Q: The target is hisactophilin-1 from Dictyostelium discoideum.

Target sequence: GNRAFKSHHGHFLSAEGEAVKTHHGHHDHHTHFHVENHGGKVALKTHCGKYLSIGDHKQVYLSHHLHGDHSLFHLEHHGGKVSIKGHHHHYISADHHGHVSTKEHHDHDTTFEEIII

Starting minibinder: SARRARELQKVLDRLKAFARREGVPLDPAKERRGFQEDMKHPPGSSDESYREHLEDFRKSVVRKVRERRRRQRRRRSGGRSQ

In silico complex, binder last:
Amino acid sequence: GNRAFKSHHGHFLSAEGEAVKTHHGHHDHHTHFHVENHGGKVALKTHCGKYLSIGDHKQVYLSHHLHGDHSLFHLEHHGGKVSIKGHHHHYISADHHGHVSTKEHHDHDTTFEEIII
Amino acid sequence: SARRARELQKVLDRLKAFARREGVPLDPAKERRGFQEDMKHPPGSSDESYREHLEDFRKSVVRKVRERRRRQRRRRSGGRSQ
């Protein structure tokens, strides 16, 4: 099913062109991710068919294909919100400037409201 | 390396044959470029790691072909007048 992820700052995780960032105020096709089940983990596929991924140097990128462990996540639910945990225990993080990165620890920037589309 | 290039080409040939059998168009050059771009984020340096990711690539393309075929079947079923 499709999901959108709204950051603590009220912006939506977005895949626009080759960039992963957050988008303010509304959501559209760029903020929709299809959740693919992969044996207890999930892959998050954009509307263009690319995959949200975290590389071995903690870089967030969009892969053209499912790229092994880089593209696999656990969705960890806490108090009605969700964290997106990649390999090596790195969480997707979004700051108030719209920059998306990774962190090893939970905080407000690694916590998203999961919106069912 | 020449060995890795041959391994990739074999997978692309298999995917092209698979897509043809499924009646789904596949552009092998586009799929090759996508794999090569993804490998700019290498998961490791070993030949074993390369082969693992090559298998993940193959599975990803198979899934894409199957999804496209399902859409074709739904469109044909919903669009038939008889």
């Amino acid at each position: 099913g499709n999901r959108a992820f709204k950051s603590h700052h009220g912006h939506f995780l977005s895949a626009e062109g080759e960039a992963v960032k957050t988008h303010h105020g509304h959501h559209d096709h760029h903020t929709h991710f299809h959740v693919e089940n992969h044996g207890g983990k999930v892959a998050l596929k954009t509307h263009c068919g690319k995959y949200l991924s975290i590389g071995d140097h903690k870089q967030v990128y969009l892969s053209h294909h499912l790229h092994g462990d880089h593209s696999l996540f656990h969705l960890e639910h806490h108090g009605g919100k969700v964290s997106i945990k990649g390999h090596h225990h790195h969480y997707i993080s979004a700051d108030h400037h719209g920059h998306v990165s990774t962190k090893e620890h939970h905080d407000h920037d690694t916590t998203f409201e999961e919106i069912i589309i | 390396s020449a060995r890795r290039a041959r391994e990739l080409q074999k997978v692309l040939d298999r995917l092209k044959a698979f897509a043809r059998r499924e009646g789904v168009p596949l552009d092998p050059a586009k799929e090759r470029r996508g794999f090569q771009e993804d490998m700019k984020h290498p998961p490791g340096s070993s030949d074993e790691s390369y082969r693992e990711h090559l298998e993940d690539f193959r599975k990803s393309v198979v899934r894409k072909v199957r999804e496209r075929r399902r859409r074709q079947r739904r469109r044909r079923s919903g669009g038939r007048s008889q």

A: Every structure and binding outcome here comes from prediction, and none is measured.

Q: What does L15A+D56E+R63Y+K64T do?

A: It is predicted to impair binding. On binder helix 3, Arg63 gives up a salt bridge to target Glu36 as the new tyrosine settles against target His38. Binder Glu56 reaches target Gly68, while the binder's Ala15 and Thr64 make no lasting contact. The lost charge pair may matter, but no mutation is isolated. The starting design stays the parent.

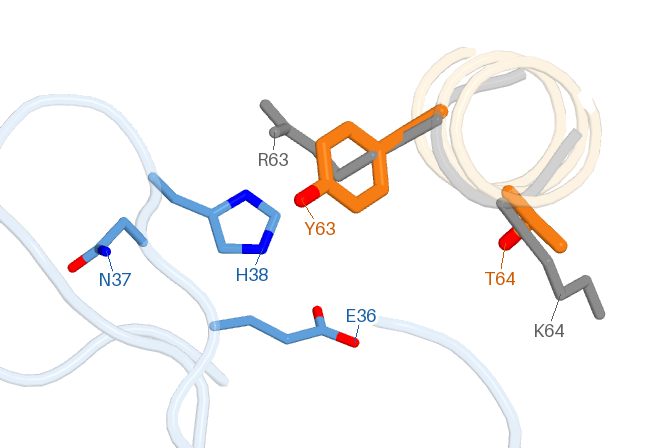
R63Y+K64T near target Glu36, Asn37 and His38, with the old binder overlaid on the new pose; old side chains are gray, new ones orange and target residues blue. Throughout, dashed lines are the polar contacts of just the one model drawn; the description keeps to bonds found in a majority of the models.

Q: And P42F+S49K+D56E+R63Y?

A: This is predicted to improve binding greatly, and it becomes the parent. In a binder loop, Pro42 only grazes the target, whereas Phe42 lies against target Gly55, Asp56, Tyr61, His67 and His70. Binder Lys49 just reaches target Asp56. The other two mutations also appear in the previous design, so a ring filling this patch is a plausible explanation, though unproven.

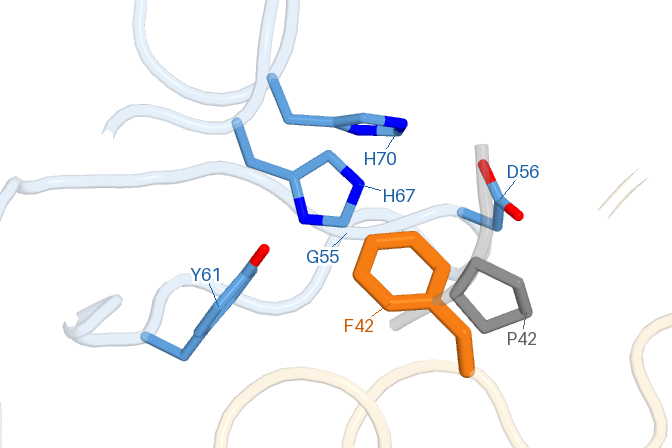
P42F among target Gly55, Asp56, Tyr61, His67 and His70.

Q: How does H53N+E56V+F57H+Y63L fare?

A: It is predicted to impair binding severely. Binder Asn53 and His57 keep their target partners, His67 and His65. However, binder Val56 loses target Gly68, Leu63 retains little of the tyrosine's packing, and binder Asp38 drops a hydrogen bond to target His64. These small losses may add up.

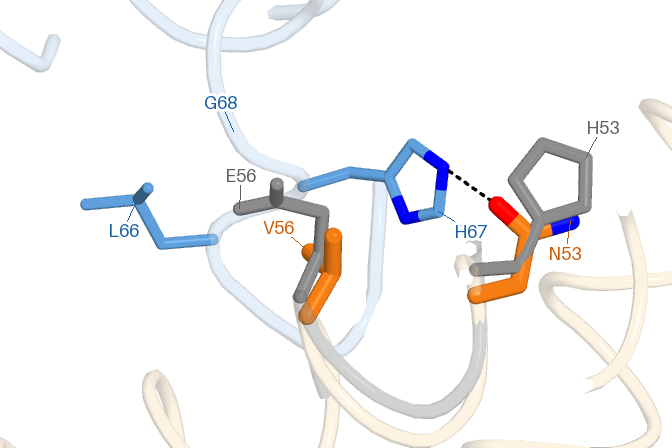
E56V+H53N beside target Leu66, His67 and Gly68.

Q: What about G34T+H41L+S60M+Y63K?

A: A large impairment of binding is predicted, and the binder cannot be placed reliably. In the parent, His41 rests on target Tyr61, Ser60 hydrogen-bonds to the backbone of target Leu66, and Gly34 lies near target His64 and His65. Losing the ring or hydroxyl, or crowding the glycine site, could each contribute.

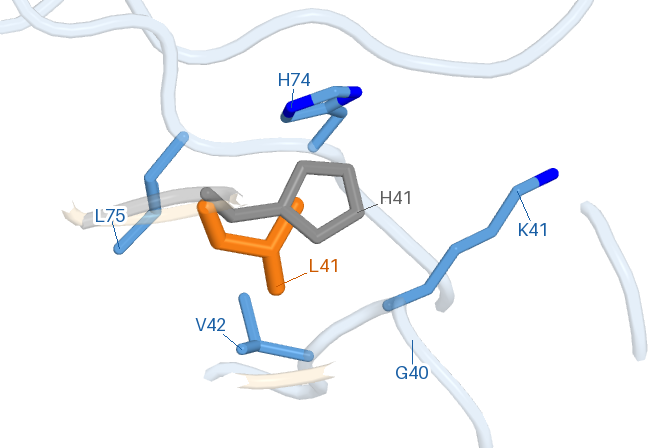
H41L, with the old binder overlaid on the new pose, near target Gly40, Lys41, Val42, His74 and Leu75.

Q: What happens with E52K+K64T?

A: Predicted binding is essentially unchanged, so the parent stays. Binder position 52 has no stable partner with either charge, and Lys64 has only a glancing contact with target His65 to lose.

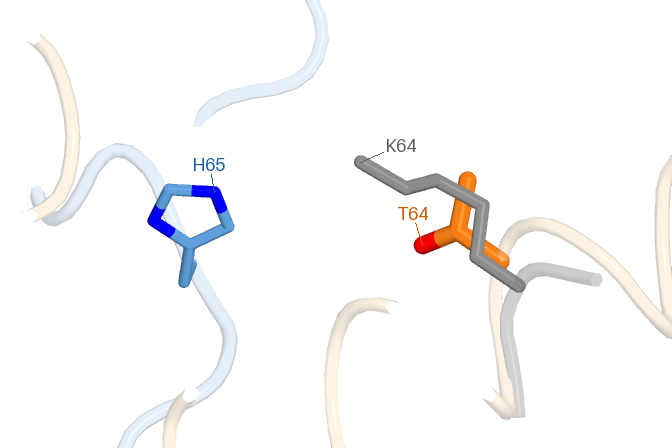
K64T beside target His65.

Q: And G34Q+F35L+D38S, on helix 2?

A: These mutations are predicted to impair binding sharply, leaving no trustworthy complex. The parent's Asp38 hydrogen-bonds to target Ser63, His64 and His65, including the histidines' backbone. Serine may be too short to sustain that network, although the changes at binder 34 and 35 could share the blame.

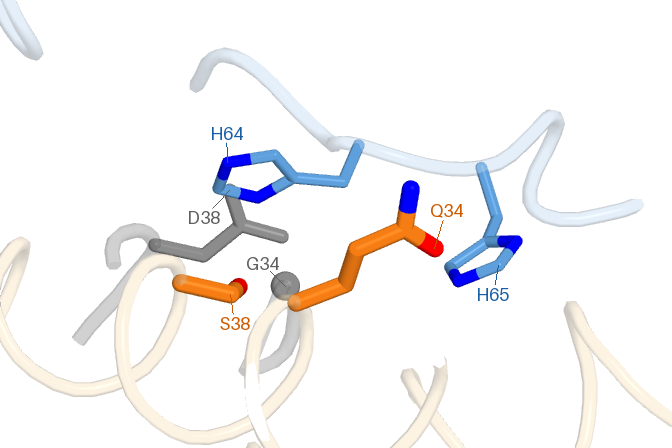
D38S+G34Q near target His64 and His65, with the old binder overlaid on the new pose.

Q: What comes of F35Y+D38T+F42Q?

A: The design is predicted to impair binding. Binder Tyr35 gains packing on target His65, but Thr38 keeps only part of the aspartate's network. Binder Gln42 hydrogen-bonds to target Tyr61 without the phenylalanine's broad packing. Either loss could explain the result.

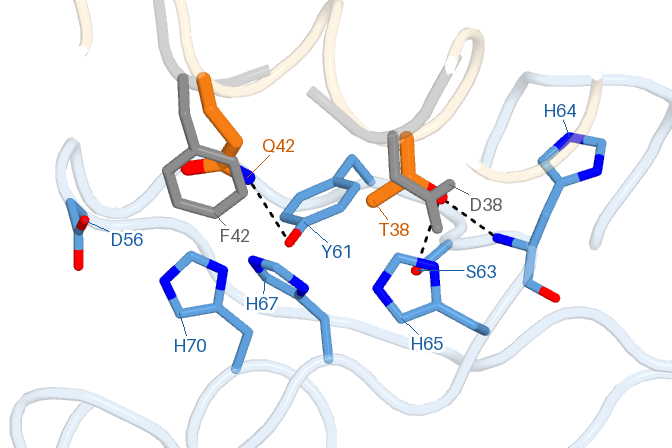
D38T+F42Q with target Asp56, Tyr61, Ser63, His64, His65, His67 and His70.

Q: How about H53T+S60Y+E67R?

A: Binding is predicted to stay about level. Binder Thr53 preserves the hydrogen bond to target His67, Tyr60 makes one to target Tyr51, and Arg67 pairs with target Glu36. Those gains may be offset because the arginine nears the like-charged target Lys45 and binder Tyr63 loses its packing.

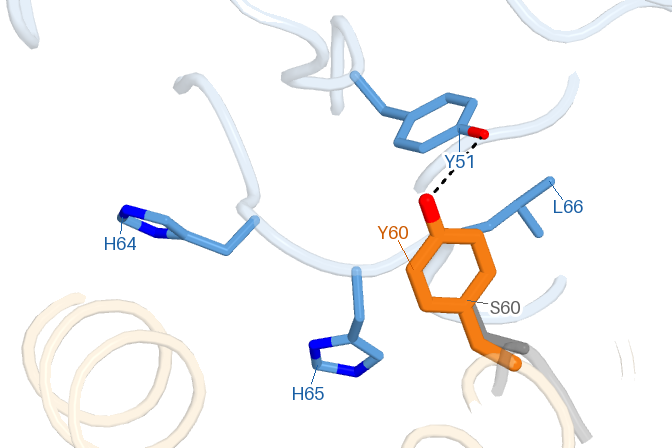
S60Y with target Tyr51, His64, His65 and Leu66.

Q: And G34I+H41Y+H53T+S60Y?

A: This is predicted to impair binding heavily, with no dependable placement on the target. H53T and S60Y are tolerated in the previous design, so suspicion falls on binder positions 34 and 41, where larger side chains may keep helix 2 from seating.

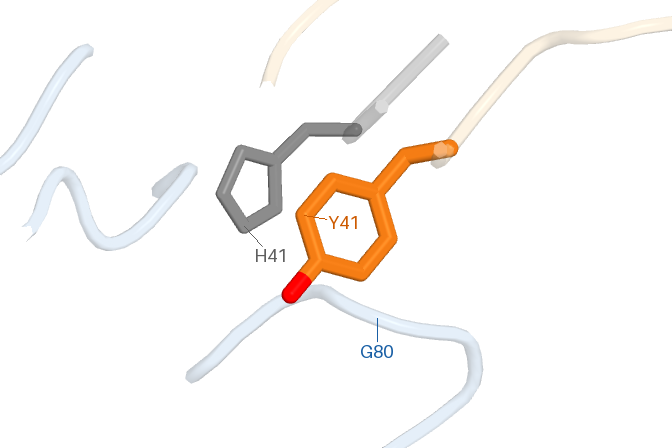
H41Y near target Gly80, with the old binder overlaid on the new pose.

Q: What does E56S+K64T do?

A: It makes little difference to predicted binding. Binder Ser56 still touches target His67 but lets go of Gly68, and binder Glu31 loses its hydrogen bond to target His65. Neither contact seems essential.

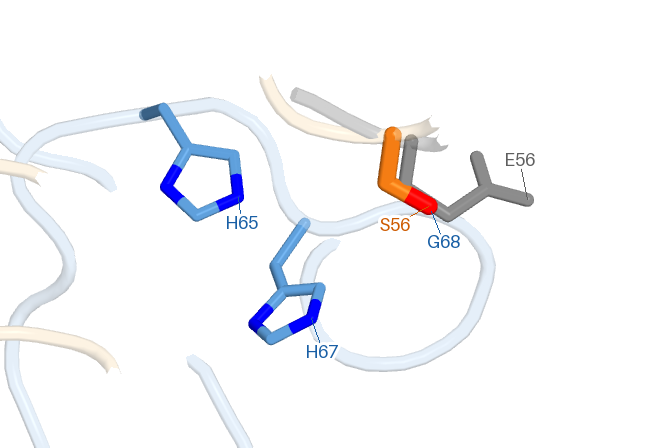
E56S with target His65, His67 and Gly68.

Q: What about Q36L+E52K?

A: No real change in binding is predicted. Neither binder position engages the target steadily, before or after. A salt bridge appears between binder Lys49 and target Asp56 without evident benefit.

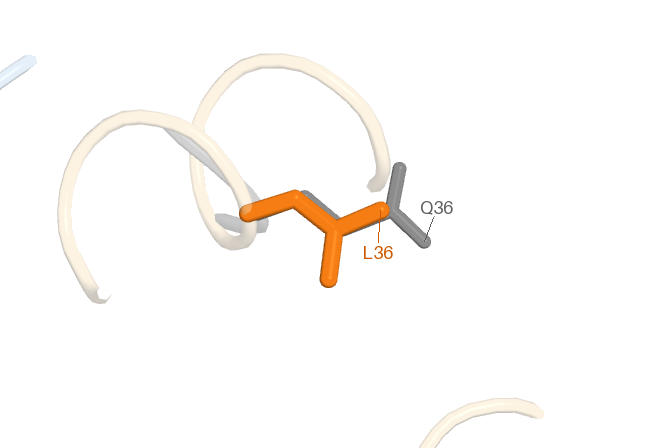
Q36L, with no target residue close enough to draw.

Q: And V62E+R80P?

A: Predicted binding holds steady. Binder position 62, on helix 3, and position 80, in the tail, both lie outside the interface.

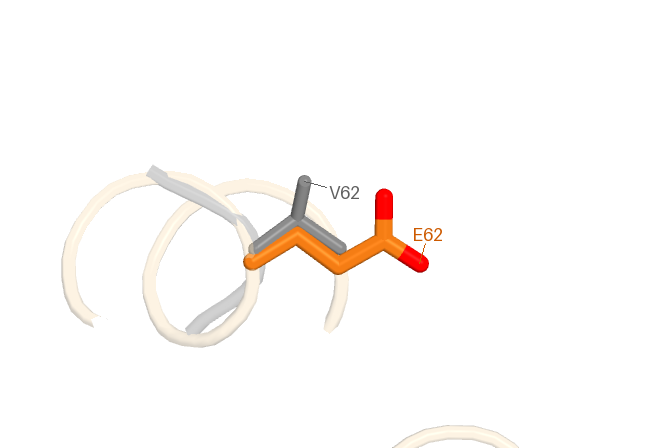
V62E, with no target residue near enough to show.

Q: How does E56S+V62E+Y63R compare with the parent?

A: It is predicted to bind about as well. Binder Ser56 and Arg63 only skim the target, and Glu62 stays clear of it. New hydrogen bonds from binder Gly34 to target His64 and from binder His41 to target Gln59 may compensate.

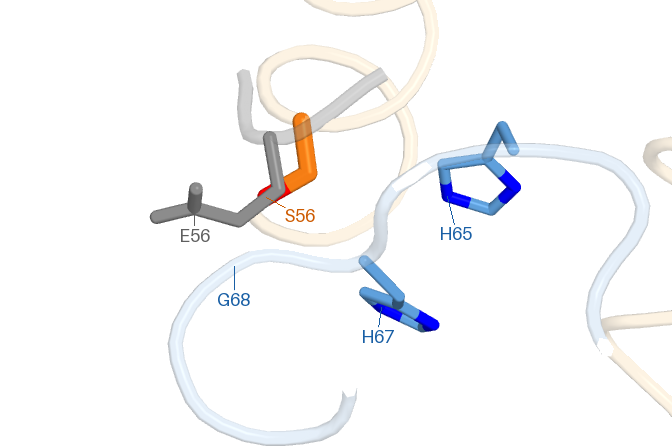
E56S near target His65, His67 and Gly68.

Q: What of E37Y+F42H+E56F?

A: The predicted effect on binding is neutral. Binder His42 keeps much of the phenylalanine's packing and adds hydrogen bonds to target Asp56 and Tyr61, so a polar ring seems to suit this patch. Binder Tyr37 hydrogen-bonds to target Glu18, and Phe56 keeps the glutamate's contacts. Losses elsewhere, including the bond from binder Asp38 to target Ser63, may cancel the gains.

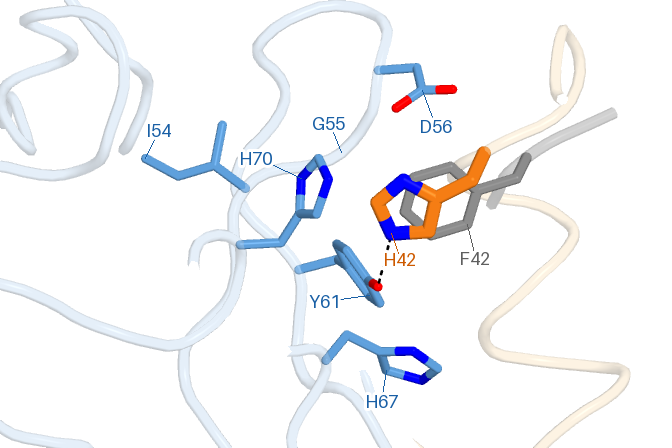
F42H among target Ile54, Gly55, Asp56, Tyr61, His67 and His70.

Q: And E56S+Y63R?

A: Binding is predicted to remain much the same. Binder Arg63 forms a salt bridge with target Glu36 while lying against target His38, and binder Ser56 keeps contact with target His67. Together they appear to be an even trade for the parent's residues.

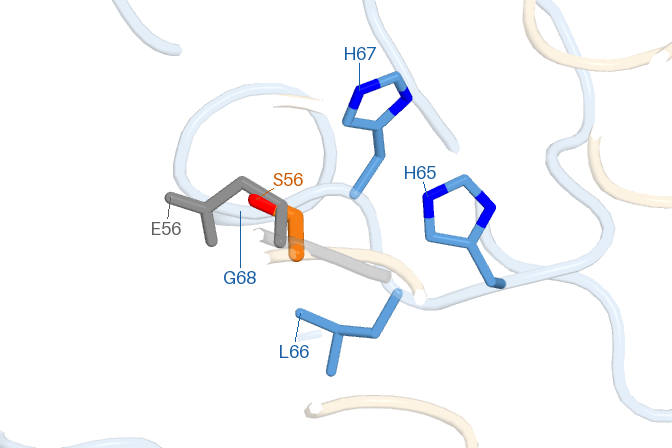
E56S beside target His65, Leu66, His67 and Gly68.

Q: What happens with H41I+F57Y?

A: The pair is predicted to impair binding greatly, and the binder's position becomes uncertain. Isoleucine removes the ring that meets target Tyr61, while tyrosine adds a hydroxyl to the ring against target His65. The earlier setbacks involving binder His41 point toward H41I, but F57Y cannot be cleared.

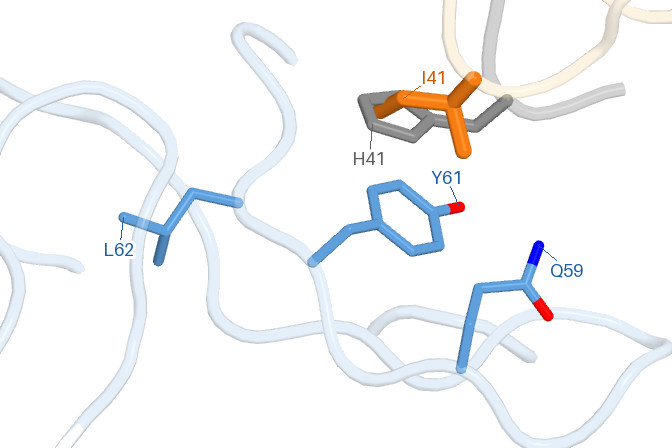
H41I with target Gln59, Tyr61 and Leu62.

Q: How about K64T+S81P?

A: This is predicted to improve binding slightly, and it becomes the parent. Neither new residue holds a contact with the target, though binder Ser60 now touches target His65. That contact and K64T both occur in neutral designs too, so the contacts do not explain the gain.

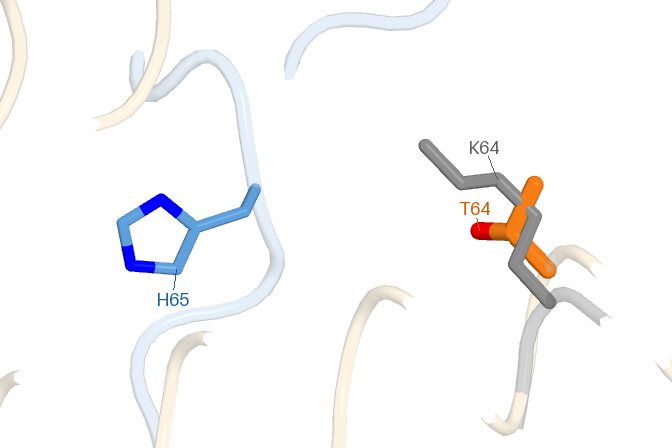
K64T near target His65.

Q: And E37N+F42Q+F57N?

A: Binding is predicted to be badly impaired, with no reliable arrangement of the complex. The parent's Glu37 lies against target His64, its Phe57 against target His65, and its Phe42 across the patch around target Tyr61. Amide side chains probably cannot replace so much packing.

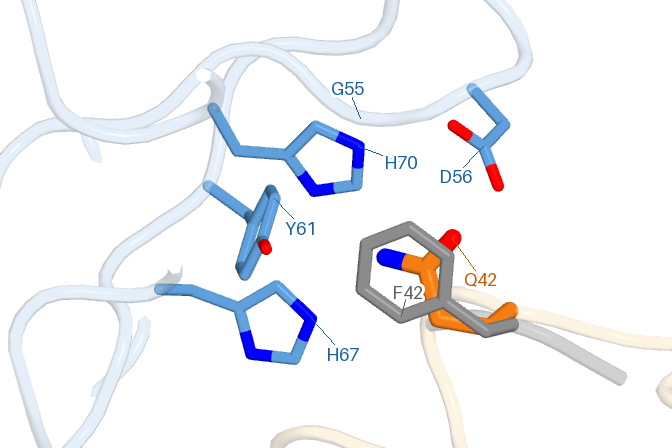
F42Q with target Gly55, Asp56, Tyr61, His67 and His70.

Q: What does F42H+E56S+Y63R do?

A: It is predicted to improve binding slightly and is carried forward. Binder His42 combines packing with hydrogen bonds to target Asp56 and Tyr61. Binder Ser56 hydrogen-bonds to the backbone of target Gly68, and binder Arg63 pairs with target Glu36. E56S+Y63R is neutral on the earlier parent, which hints at a role for the histidine, but the different background leaves that open.

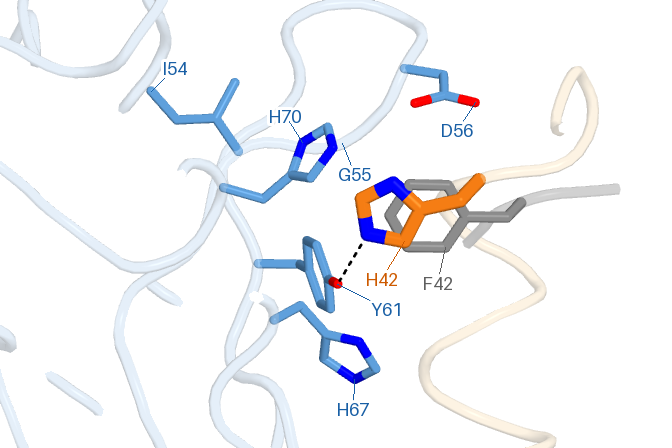
F42H with target Ile54, Gly55, Asp56, Tyr61, His67 and His70.

Q: Which design is best overall?

A: That last one, which is predicted to bind far better than the start. It carries P42H+S49K+D56S+K64T+S81P, with binder position 63 back at its original arginine.

Final sequence: SARRARELQKVLDRLKAFARREGVPLDPAKERRGFQEDMKHHPGSSDEKYREHLESFRKSVVRTVRERRRRQRRRRSGGRPQ

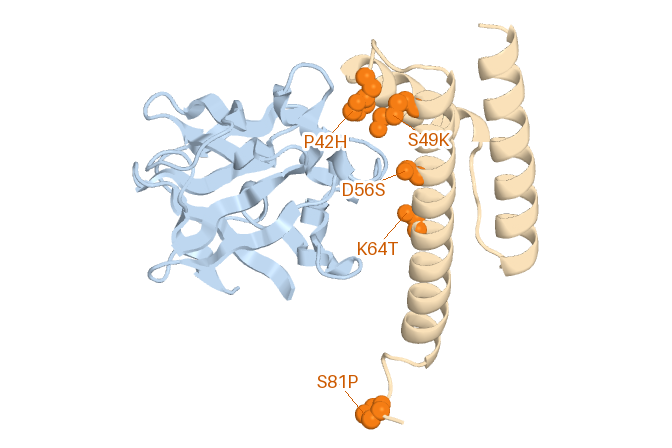
The final complex, with the target pale blue, the binder pale orange and side chains that differ from the start as orange spheres.

Q: What does this target want from a binder?

A: The predictions favor a hydrogen-bonding core flanked by rings, set against the target's histidine-rich stretch from Ser63 to His70. On the binder, that means aspartate at 38 to bond with this stretch, histidine at 41 against target Tyr61, and phenylalanine at 57 against target His65. Binder position 42 does best with a ring, either phenylalanine or histidine, which can also bond to target Asp56 and Tyr61.

Much of helix 3 is more permissive. Binder position 53 accepts histidine or threonine, 56 accepts glutamate, serine or phenylalanine, 60 accepts serine or tyrosine, and 63 accepts arginine or tyrosine beside target Glu36 and His38.

The predictions disfavor designs that enlarge the binder's Gly34, replace its Asp38, His41 or Phe57, or put glutamine at 42. Those mutations always come with others, so each individual warning is an inference.